A nanobody against an (Fe-S)-binding protein

The surface this nanobody covers is a patch of helices and adjoining loops on an (Fe-S)-binding protein from a Candidatus Verstraetearchaeota archaeon. Arginines and acidic residues lie there alongside exposed hydrophobic side chains.

Target sequence: MSLREMSKEKIYRDSRKCIRCGYCVYVCPSWIAHGRREPYSPRARSILAALALENPGDTELLLMSLDTIYSCNTCKRCYLECPTGVNVADMVIYVRHFLVNALAEKGKL

Starting nanobody: DVQLVESGGGLVQPGGSLRLSCAASESIANILLLAWYRQGPGEQRELVAVIFDDGTTEYADSVKGRFTISRDNAKNMVYLLMSNLRPEDTAVYYCNRHTSGPWGQGTQVTVSS

Co-folded model of the target and the binder:
Amino acid sequence: MSLREMSKEKIYRDSRKCIRCGYCVYVCPSWIAHGRREPYSPRARSILAALALENPGDTELLLMSLDTIYSCNTCKRCYLECPTGVNVADMVIYVRHFLVNALAEKGKL
Amino acid sequence: DVQLVESGGGLVQPGGSLRLSCAASESIANILLLAWYRQGPGEQRELVAVIFDDGTTEYADSVKGRFTISRDNAKNMVYLLMSNLRPEDTAVYYCNRHTSGPWGQGTQVTVSS
Repeated sequence: MSLREMSKEKIYRDSRKCIRCGYCVYVCPSWIAHGRREPYSPRARSILAALALENPGDTELLLMSLDTIYSCNTCKRCYLECPTGVNVADMVIYVRHFLVNALAEKGKL
Repeated sequence: DVQLVESGGGLVQPGGSLRLSCAASESIANILLLAWYRQGPGEQRELVAVIFDDGTTEYADSVKGRFTISRDNAKNMVYLLMSNLRPEDTAVYYCNRHTSGPWGQGTQVTVSS
């Protein structure tokens, strides 16, 4: 299999596995550092990752997603706590590349 | 699936206000993210405002300080209060949840003197 651990299709599937239990939220250093606000939570990042990939022409969505996606420390603490196995850190790494390329093509970086 | 129906658009003068409504066919309490998008003439659809389940809101830079998104989970409603409207706010406005499509018909907002 030539696919890396993360792909567009895996991000779509995994973002829909979230049961909203919140276990990932309370262990996230970035969420704590950003005032414990939902946009900076691992579960919100997984949803925004999928939305950004699905809507590459939506500059405002990409810009909003960029902030929280780049605030992630990629520490995998949330992955260890996720009962459905959503690896947000790997999603973030994948989507950072996409966001930079898409925003650069639009002249927004 | 949850269906979202937009309403409340209309013709307003610059500086005016409108409140858009988005009625959901089922409970929105489980939905982590609800958002308003807009598509202006000849433009791509783009995000305007987002509200998360904890009440946290985020806004496109072009509407910050003028627009307010809110949700009423008891009534299954999402609102967009638009104030100090400008001609560049002219667009069809759409409500959607954290998953892509399908998109509704939207509601037209036209800002002209």

Numbering runs sequentially along each chain, rather than by an antibody scheme. Every structure and outcome here comes from computation, and none has been measured in an experiment. Each trial makes a change to the reference, the best design so far, and is compared with it.

Trial 1. What does D54L do in the binder's CDR2?

Result: The predicted effect is strongly negative. Binder D54 rests against target E38 and hydrogen-bonds to its backbone. Leucine's side chain cannot make that bond, which may be why the variant has no reliable docked position.

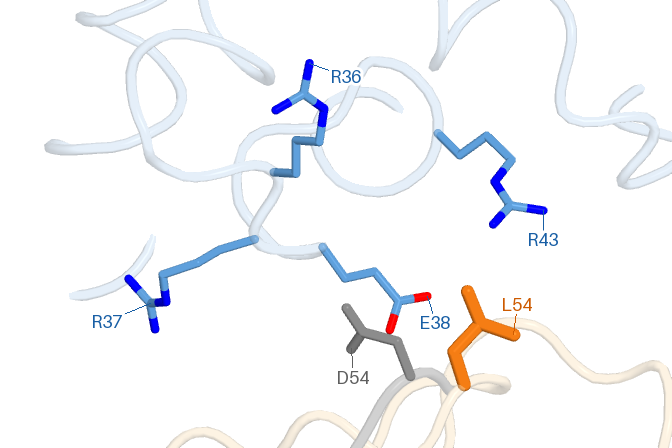
D54L near target R36, R37, E38 and R43, with the old side chain gray, the new one orange and target residues blue. Each close-up shows one of several predicted models, with close polar atoms joined by dashes; a bond that most other predictions lack is treated as absent in the text.

Trial 2. How does L32H fare in CDR1?

Result: Predicted binding is much weaker. Binder L32 nestles among target E38, R43, A44 and I47, but with histidine the complex becomes uncertain. A flat, polar ring probably fits this spot poorly.

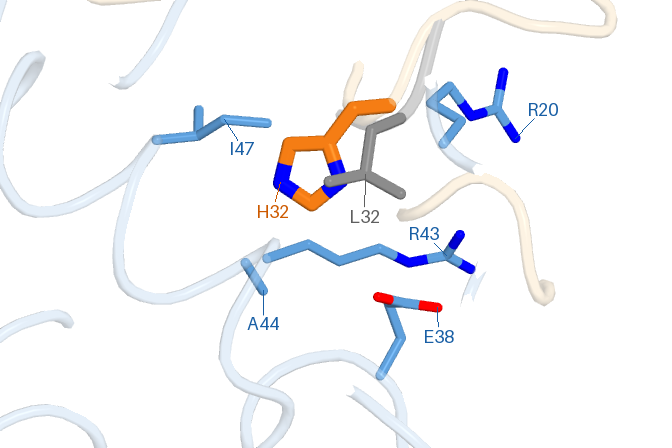
L32H laid onto the earlier design's pose, with target R20, E38, R43, A44 and I47.

Trial 3. What follows from E58Q in CDR2?

Result: Predicted binding is much stronger. Binder E58 lies against target M64; glutamine keeps that contact and also reaches target P39. A neutral amide of similar size is likely easier to bury against these nonpolar residues than a charged carboxylate. E58Q joins the reference and is present in the trials that follow.

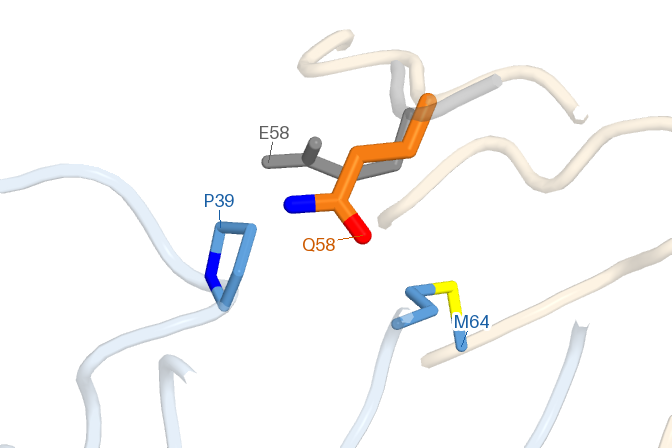
E58Q with target P39 and M64.

Trial 4. What happens with D53V in CDR2?

Result: Predicted binding is about the same, and the reference stands. Binder D53 forms a salt bridge with target R43 but also presses against the like-charged target E38. Valine still touches E38 while shedding both attraction and repulsion, which may roughly cancel. Nearby, binder L32 gains contact with target R20 and loses it with E38 and A44.

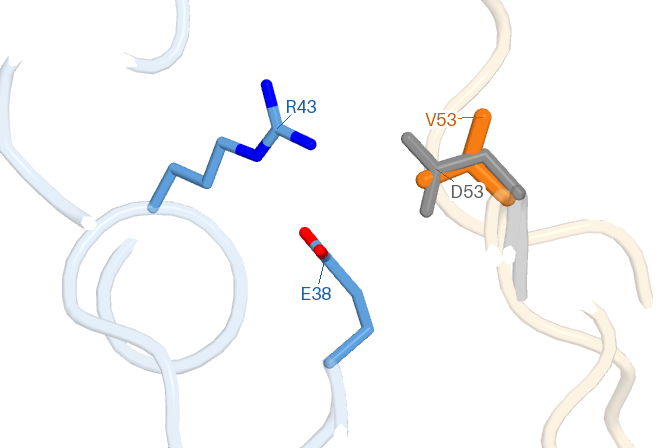
D53V with target E38 and R43.

Trial 5. How does the design respond to T56I in CDR2?

Result: The change has a large negative predicted effect. In the reference, binder T56 sits against target P39. Isoleucine might seem a natural partner for proline, yet no dependable pose emerges. Extra bulk or the missing hydroxyl could matter; the contact alone does not explain it.

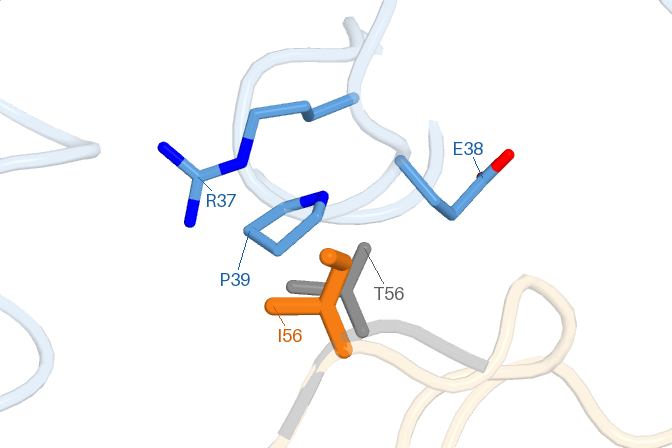
T56I with target R37, E38 and P39.

Trial 6. What about L32G in CDR1?

Result: The model predicts far weaker binding. Glycine removes the side chain that fills the space among target E38, R43, A44 and I47, and the binder can no longer be placed reliably. Taken with histidine, this suggests the spot needs to be filled, and by a suitable shape.

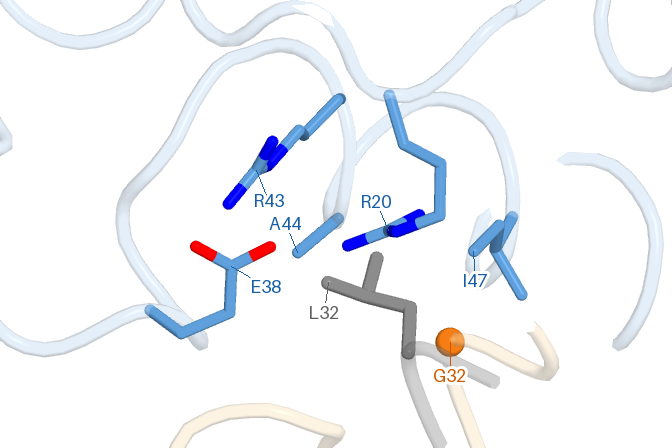
L32G with target R20, E38, R43, A44 and I47.

Trial 7. What does H98R do in CDR3?

Result: Predicted binding weakens sharply. Binder H98 only grazes target L51, whereas arginine brings a positive charge close to target R16. Repulsion between the two is a plausible cause.

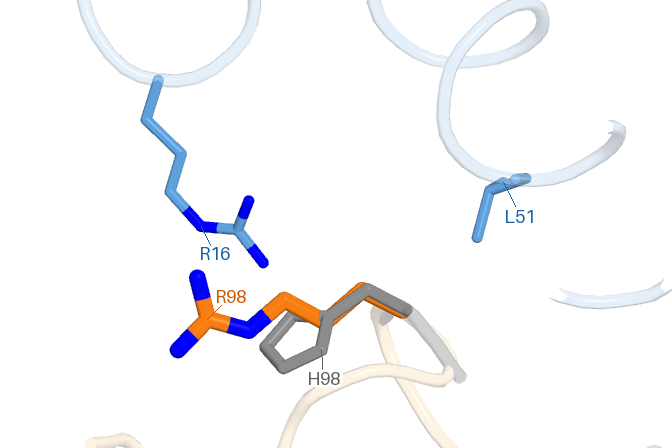
H98R with target R16 and L51.

Trial 8. How does L32F fare in CDR1?

Result: The predicted effect is strongly negative. Phenylalanine keeps leucine's contacts with target E38, R43, A44 and I47 and adds R20. Meanwhile binder D53 stops resting on target E38, and binder D54 now has its negative charge close to that residue. The ring may distort the neighbouring fit, so touching more of the target need not help.

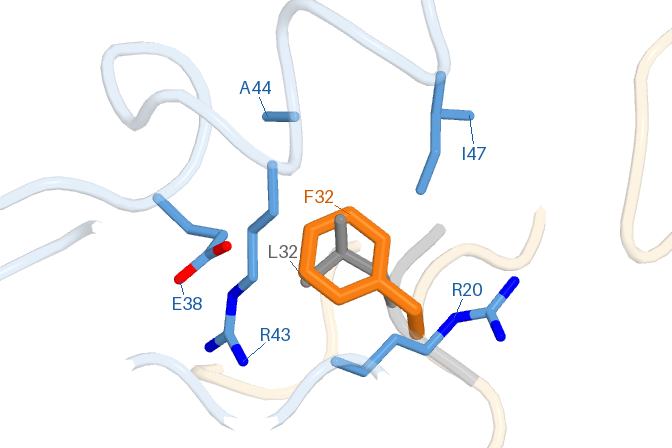
L32F with target R20, E38, R43, A44 and I47.

Trial 9. What follows from F52L in CDR2?

Result: Binding is predicted to be much weaker. The ring of binder F52 lies against target E38 and P39, and with leucine the docking is uncertain. Aromatic faces often pair well with proline, and a smaller, branched side chain probably cannot cover the same surface.

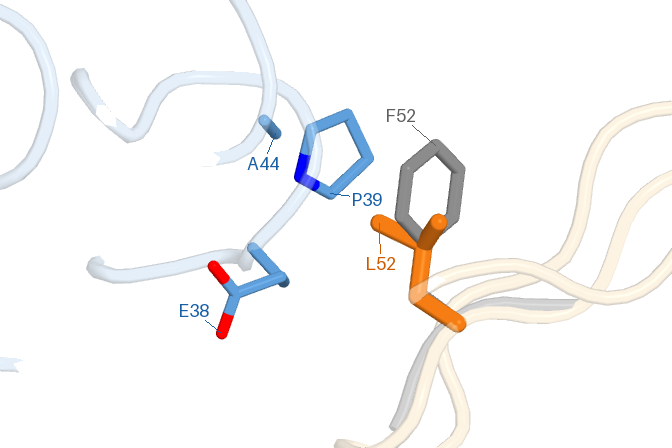
F52L laid onto the earlier design's pose, with target E38, P39 and A44.

Trial 10. What happens with L33Y in CDR1?

Result: A large negative effect is predicted. Binder L33 just brushes target L48 and L51, and the tyrosine variant yields no trustworthy pose. The larger ring may lack room, though such light contacts do not explain so large a loss.

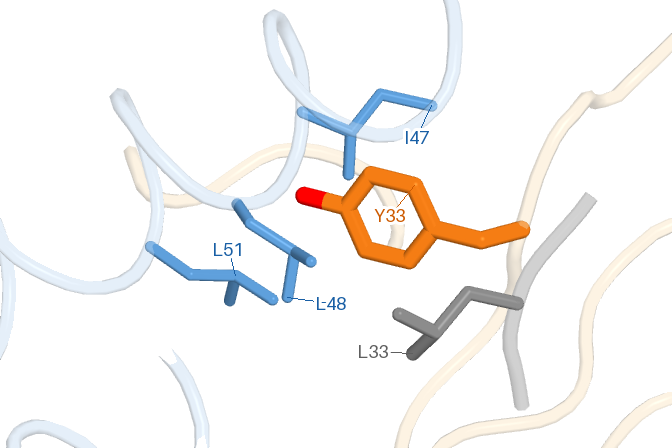
L33Y with target I47, L48 and L51.

Trial 11. How does the design respond to D54V in CDR2?

Result: Predicted binding falls steeply. Valine, like leucine, has no side-chain group to hydrogen-bond with the backbone of target E38, and the binder's placement is again unresolved. Since valine is compact, excess length is unlikely to be the shared problem.

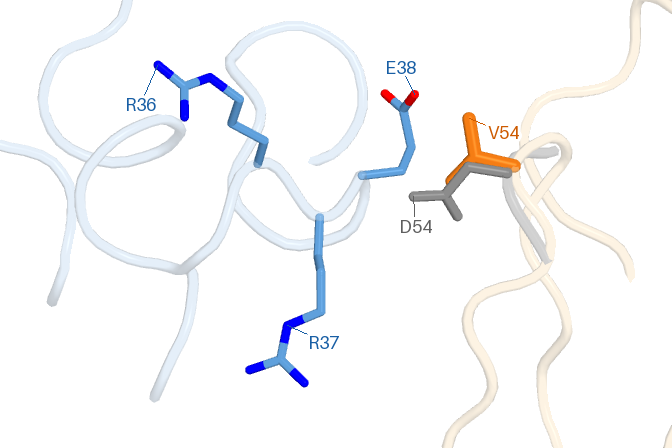
D54V laid onto the earlier design's pose, with target R36, R37 and E38.

Trial 12. What about L33D in CDR1?

Result: Here the predicted effect is heavily negative. Aspartate puts a charge where leucine skims the hydrophobic target L48 and L51, and no reliable complex forms in the model. Both aspartate and tyrosine add polarity to a place that may need to stay nonpolar.

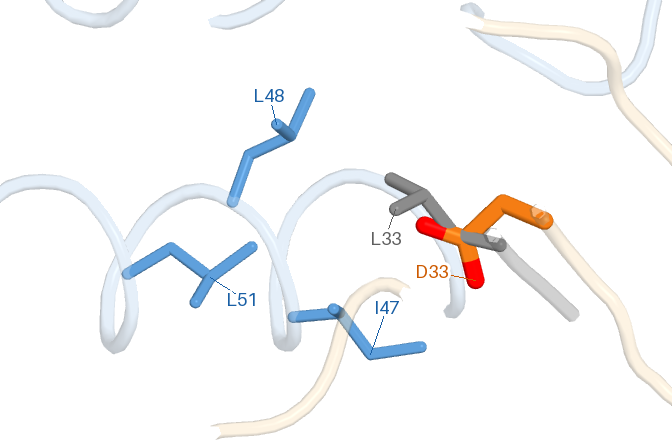
L33D with target I47, L48 and L51.

Trial 13. What does D54I do in CDR2?

Result: Predicted binding is far weaker. Isoleucine leaves the pose in doubt, as leucine and valine do. None can make aspartate's hydrogen bond to the backbone of target E38, which points to a need for polar chemistry at binder position 54.

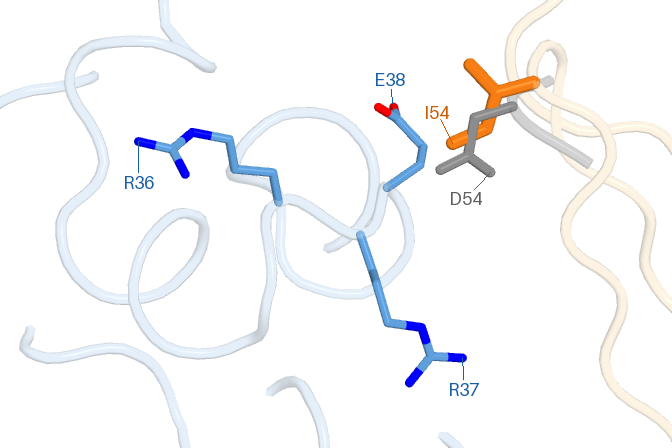
D54I with target R36, R37 and E38.

Trial 14. How does S100N fare in CDR3?

Result: The predicted effect is neutral, so serine stays. In the reference, binder S100 hydrogen-bonds to target R16 and leans on target E54. Asparagine keeps only the E54 contact, suggesting that the hydrogen bond contributes little.

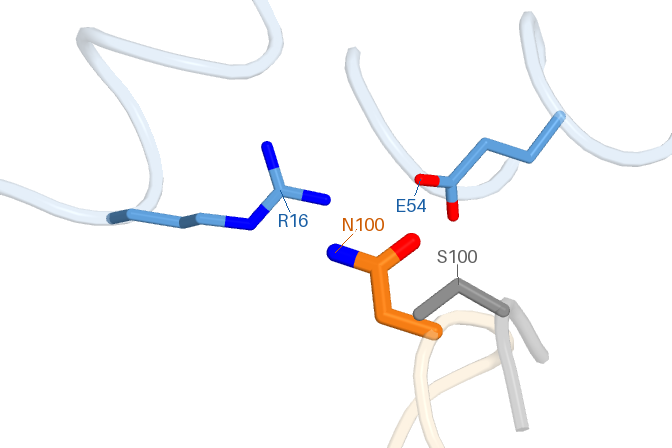
S100N with target R16 and E54.

Trial 15. What follows from D53R in CDR2?

Result: The prediction is for much weaker binding. The salt bridge from binder D53 to target R43 gives way to neighbouring positive charges, and the contact with target E38 disappears. Since valine is tolerated, the likely cost is repulsion or bulk, more than the lost bridge itself.

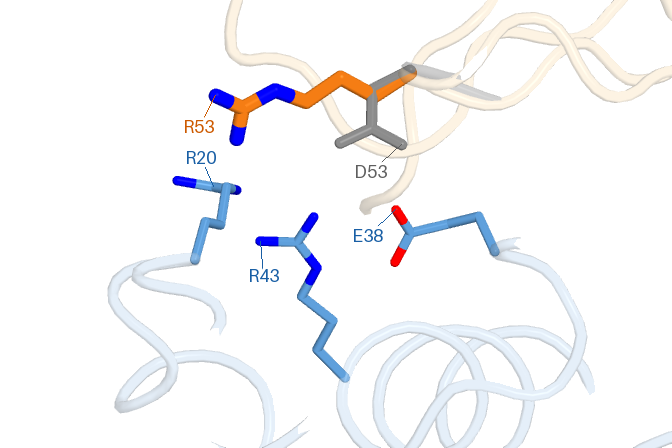
D53R with target R20, E38 and R43.

Trial 16. What happens with L33K in CDR1?

Result: The predicted effect is negative, and large. Lysine brings a positive charge to the position beside target L48 and L51, and the model cannot settle on a pose. With tyrosine and aspartate also disfavored, leucine's nonpolar character seems to matter, perhaps partly for the binder's own structure.

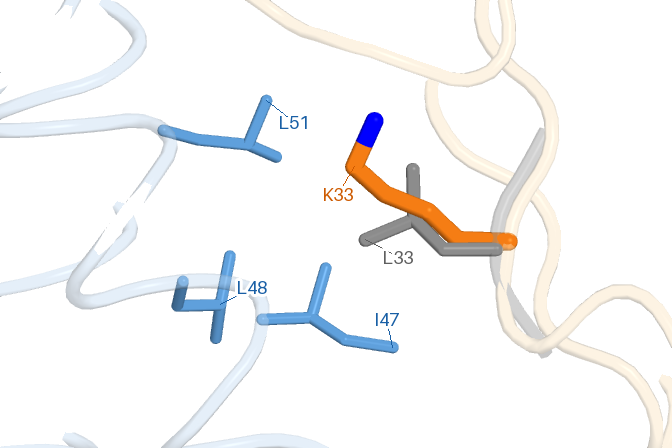
L33K laid onto the earlier design's pose, with target I47, L48 and L51.

Trial 17. How does the design respond to L32E in CDR1?

Result: Predicted binding is essentially unchanged, and the reference keeps leucine. Glutamate still lies against target E38, A44 and I47 and forms salt bridges with target R20 and R43. Those gains may be offset by its charge sitting near E38. Across histidine, glycine, phenylalanine and glutamate, the pattern suggests that this position suits a medium-sized side chain without a ring.

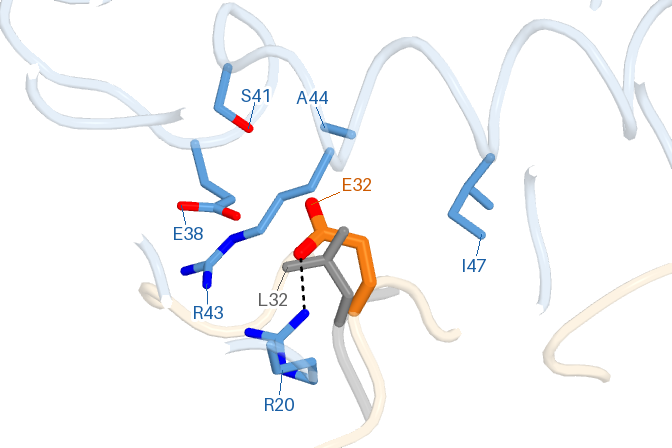
L32E with target R20, E38, S41, R43, A44 and I47.

Trial 18. What does H98E do in CDR3?

Result: The predicted effect is positive. Where histidine only grazes target L51, glutamate forms a salt bridge with target R20 and rests against target I47. Together with the loss seen for arginine, this suggests that the nearby target arginines favor a negative charge here. H98E joins the reference.

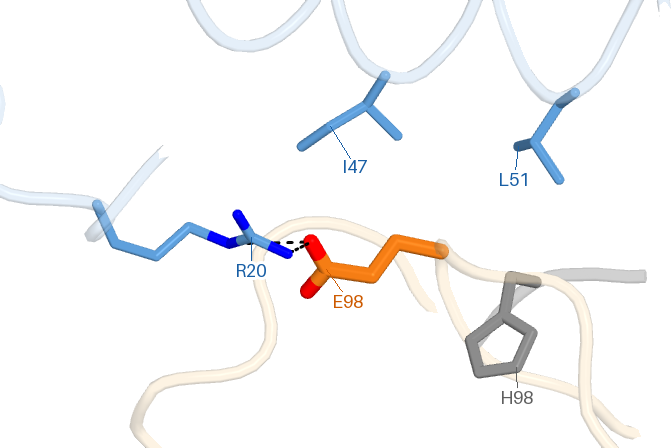
H98E with target R20, I47 and L51.

The best design overall carries E58Q+H98E. Its predicted binding is much stronger than that of the starting nanobody, and its interface is modelled with confidence.

Final nanobody: DVQLVESGGGLVQPGGSLRLSCAASESIANILLLAWYRQGPGEQRELVAVIFDDGTTQYADSVKGRFTISRDNAKNMVYLLMSNLRPEDTAVYYCNRETSGPWGQGTQVTVSS

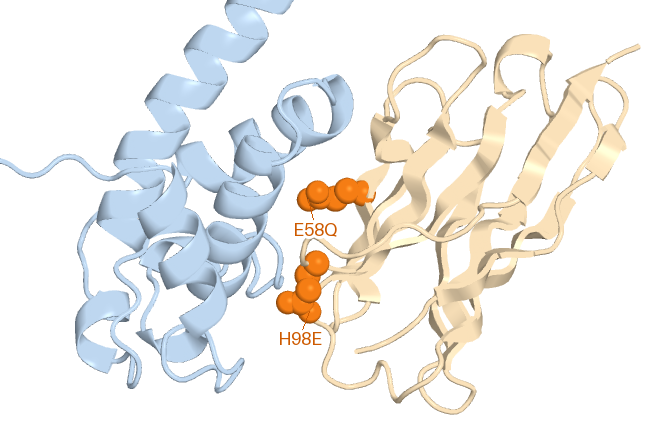
The whole final complex, with the target pale blue, the binder pale orange and the side chains that differ from the start as orange spheres.

What, then, does this target want from a binder? Along the target's E38 and P39 loop, the predictions favor an aromatic ring at binder position 52, a hydrogen-bonding aspartate at 54 and threonine at 56. At binder 58, they prefer neutral glutamine to glutamate against target P39 and M64.

Against the helix bearing target R43, A44, I47 and L48, they favor a medium-sized side chain at binder 32, either leucine or glutamate, and leucine at 33. At binder 98, they favor an acid that can pair with target R20. There is more freedom at binder 53, which accepts aspartate or valine, and at 100, which accepts serine or asparagine. The framework also takes part, notably binder L47 against target D58, E60, L61 and M64, but no trial tests it.

The predictions argue against arginine at binder 53 or 98, a ring or glycine at 32, tyrosine or a charge at 33, and aliphatic replacements at 52, 54 or 56.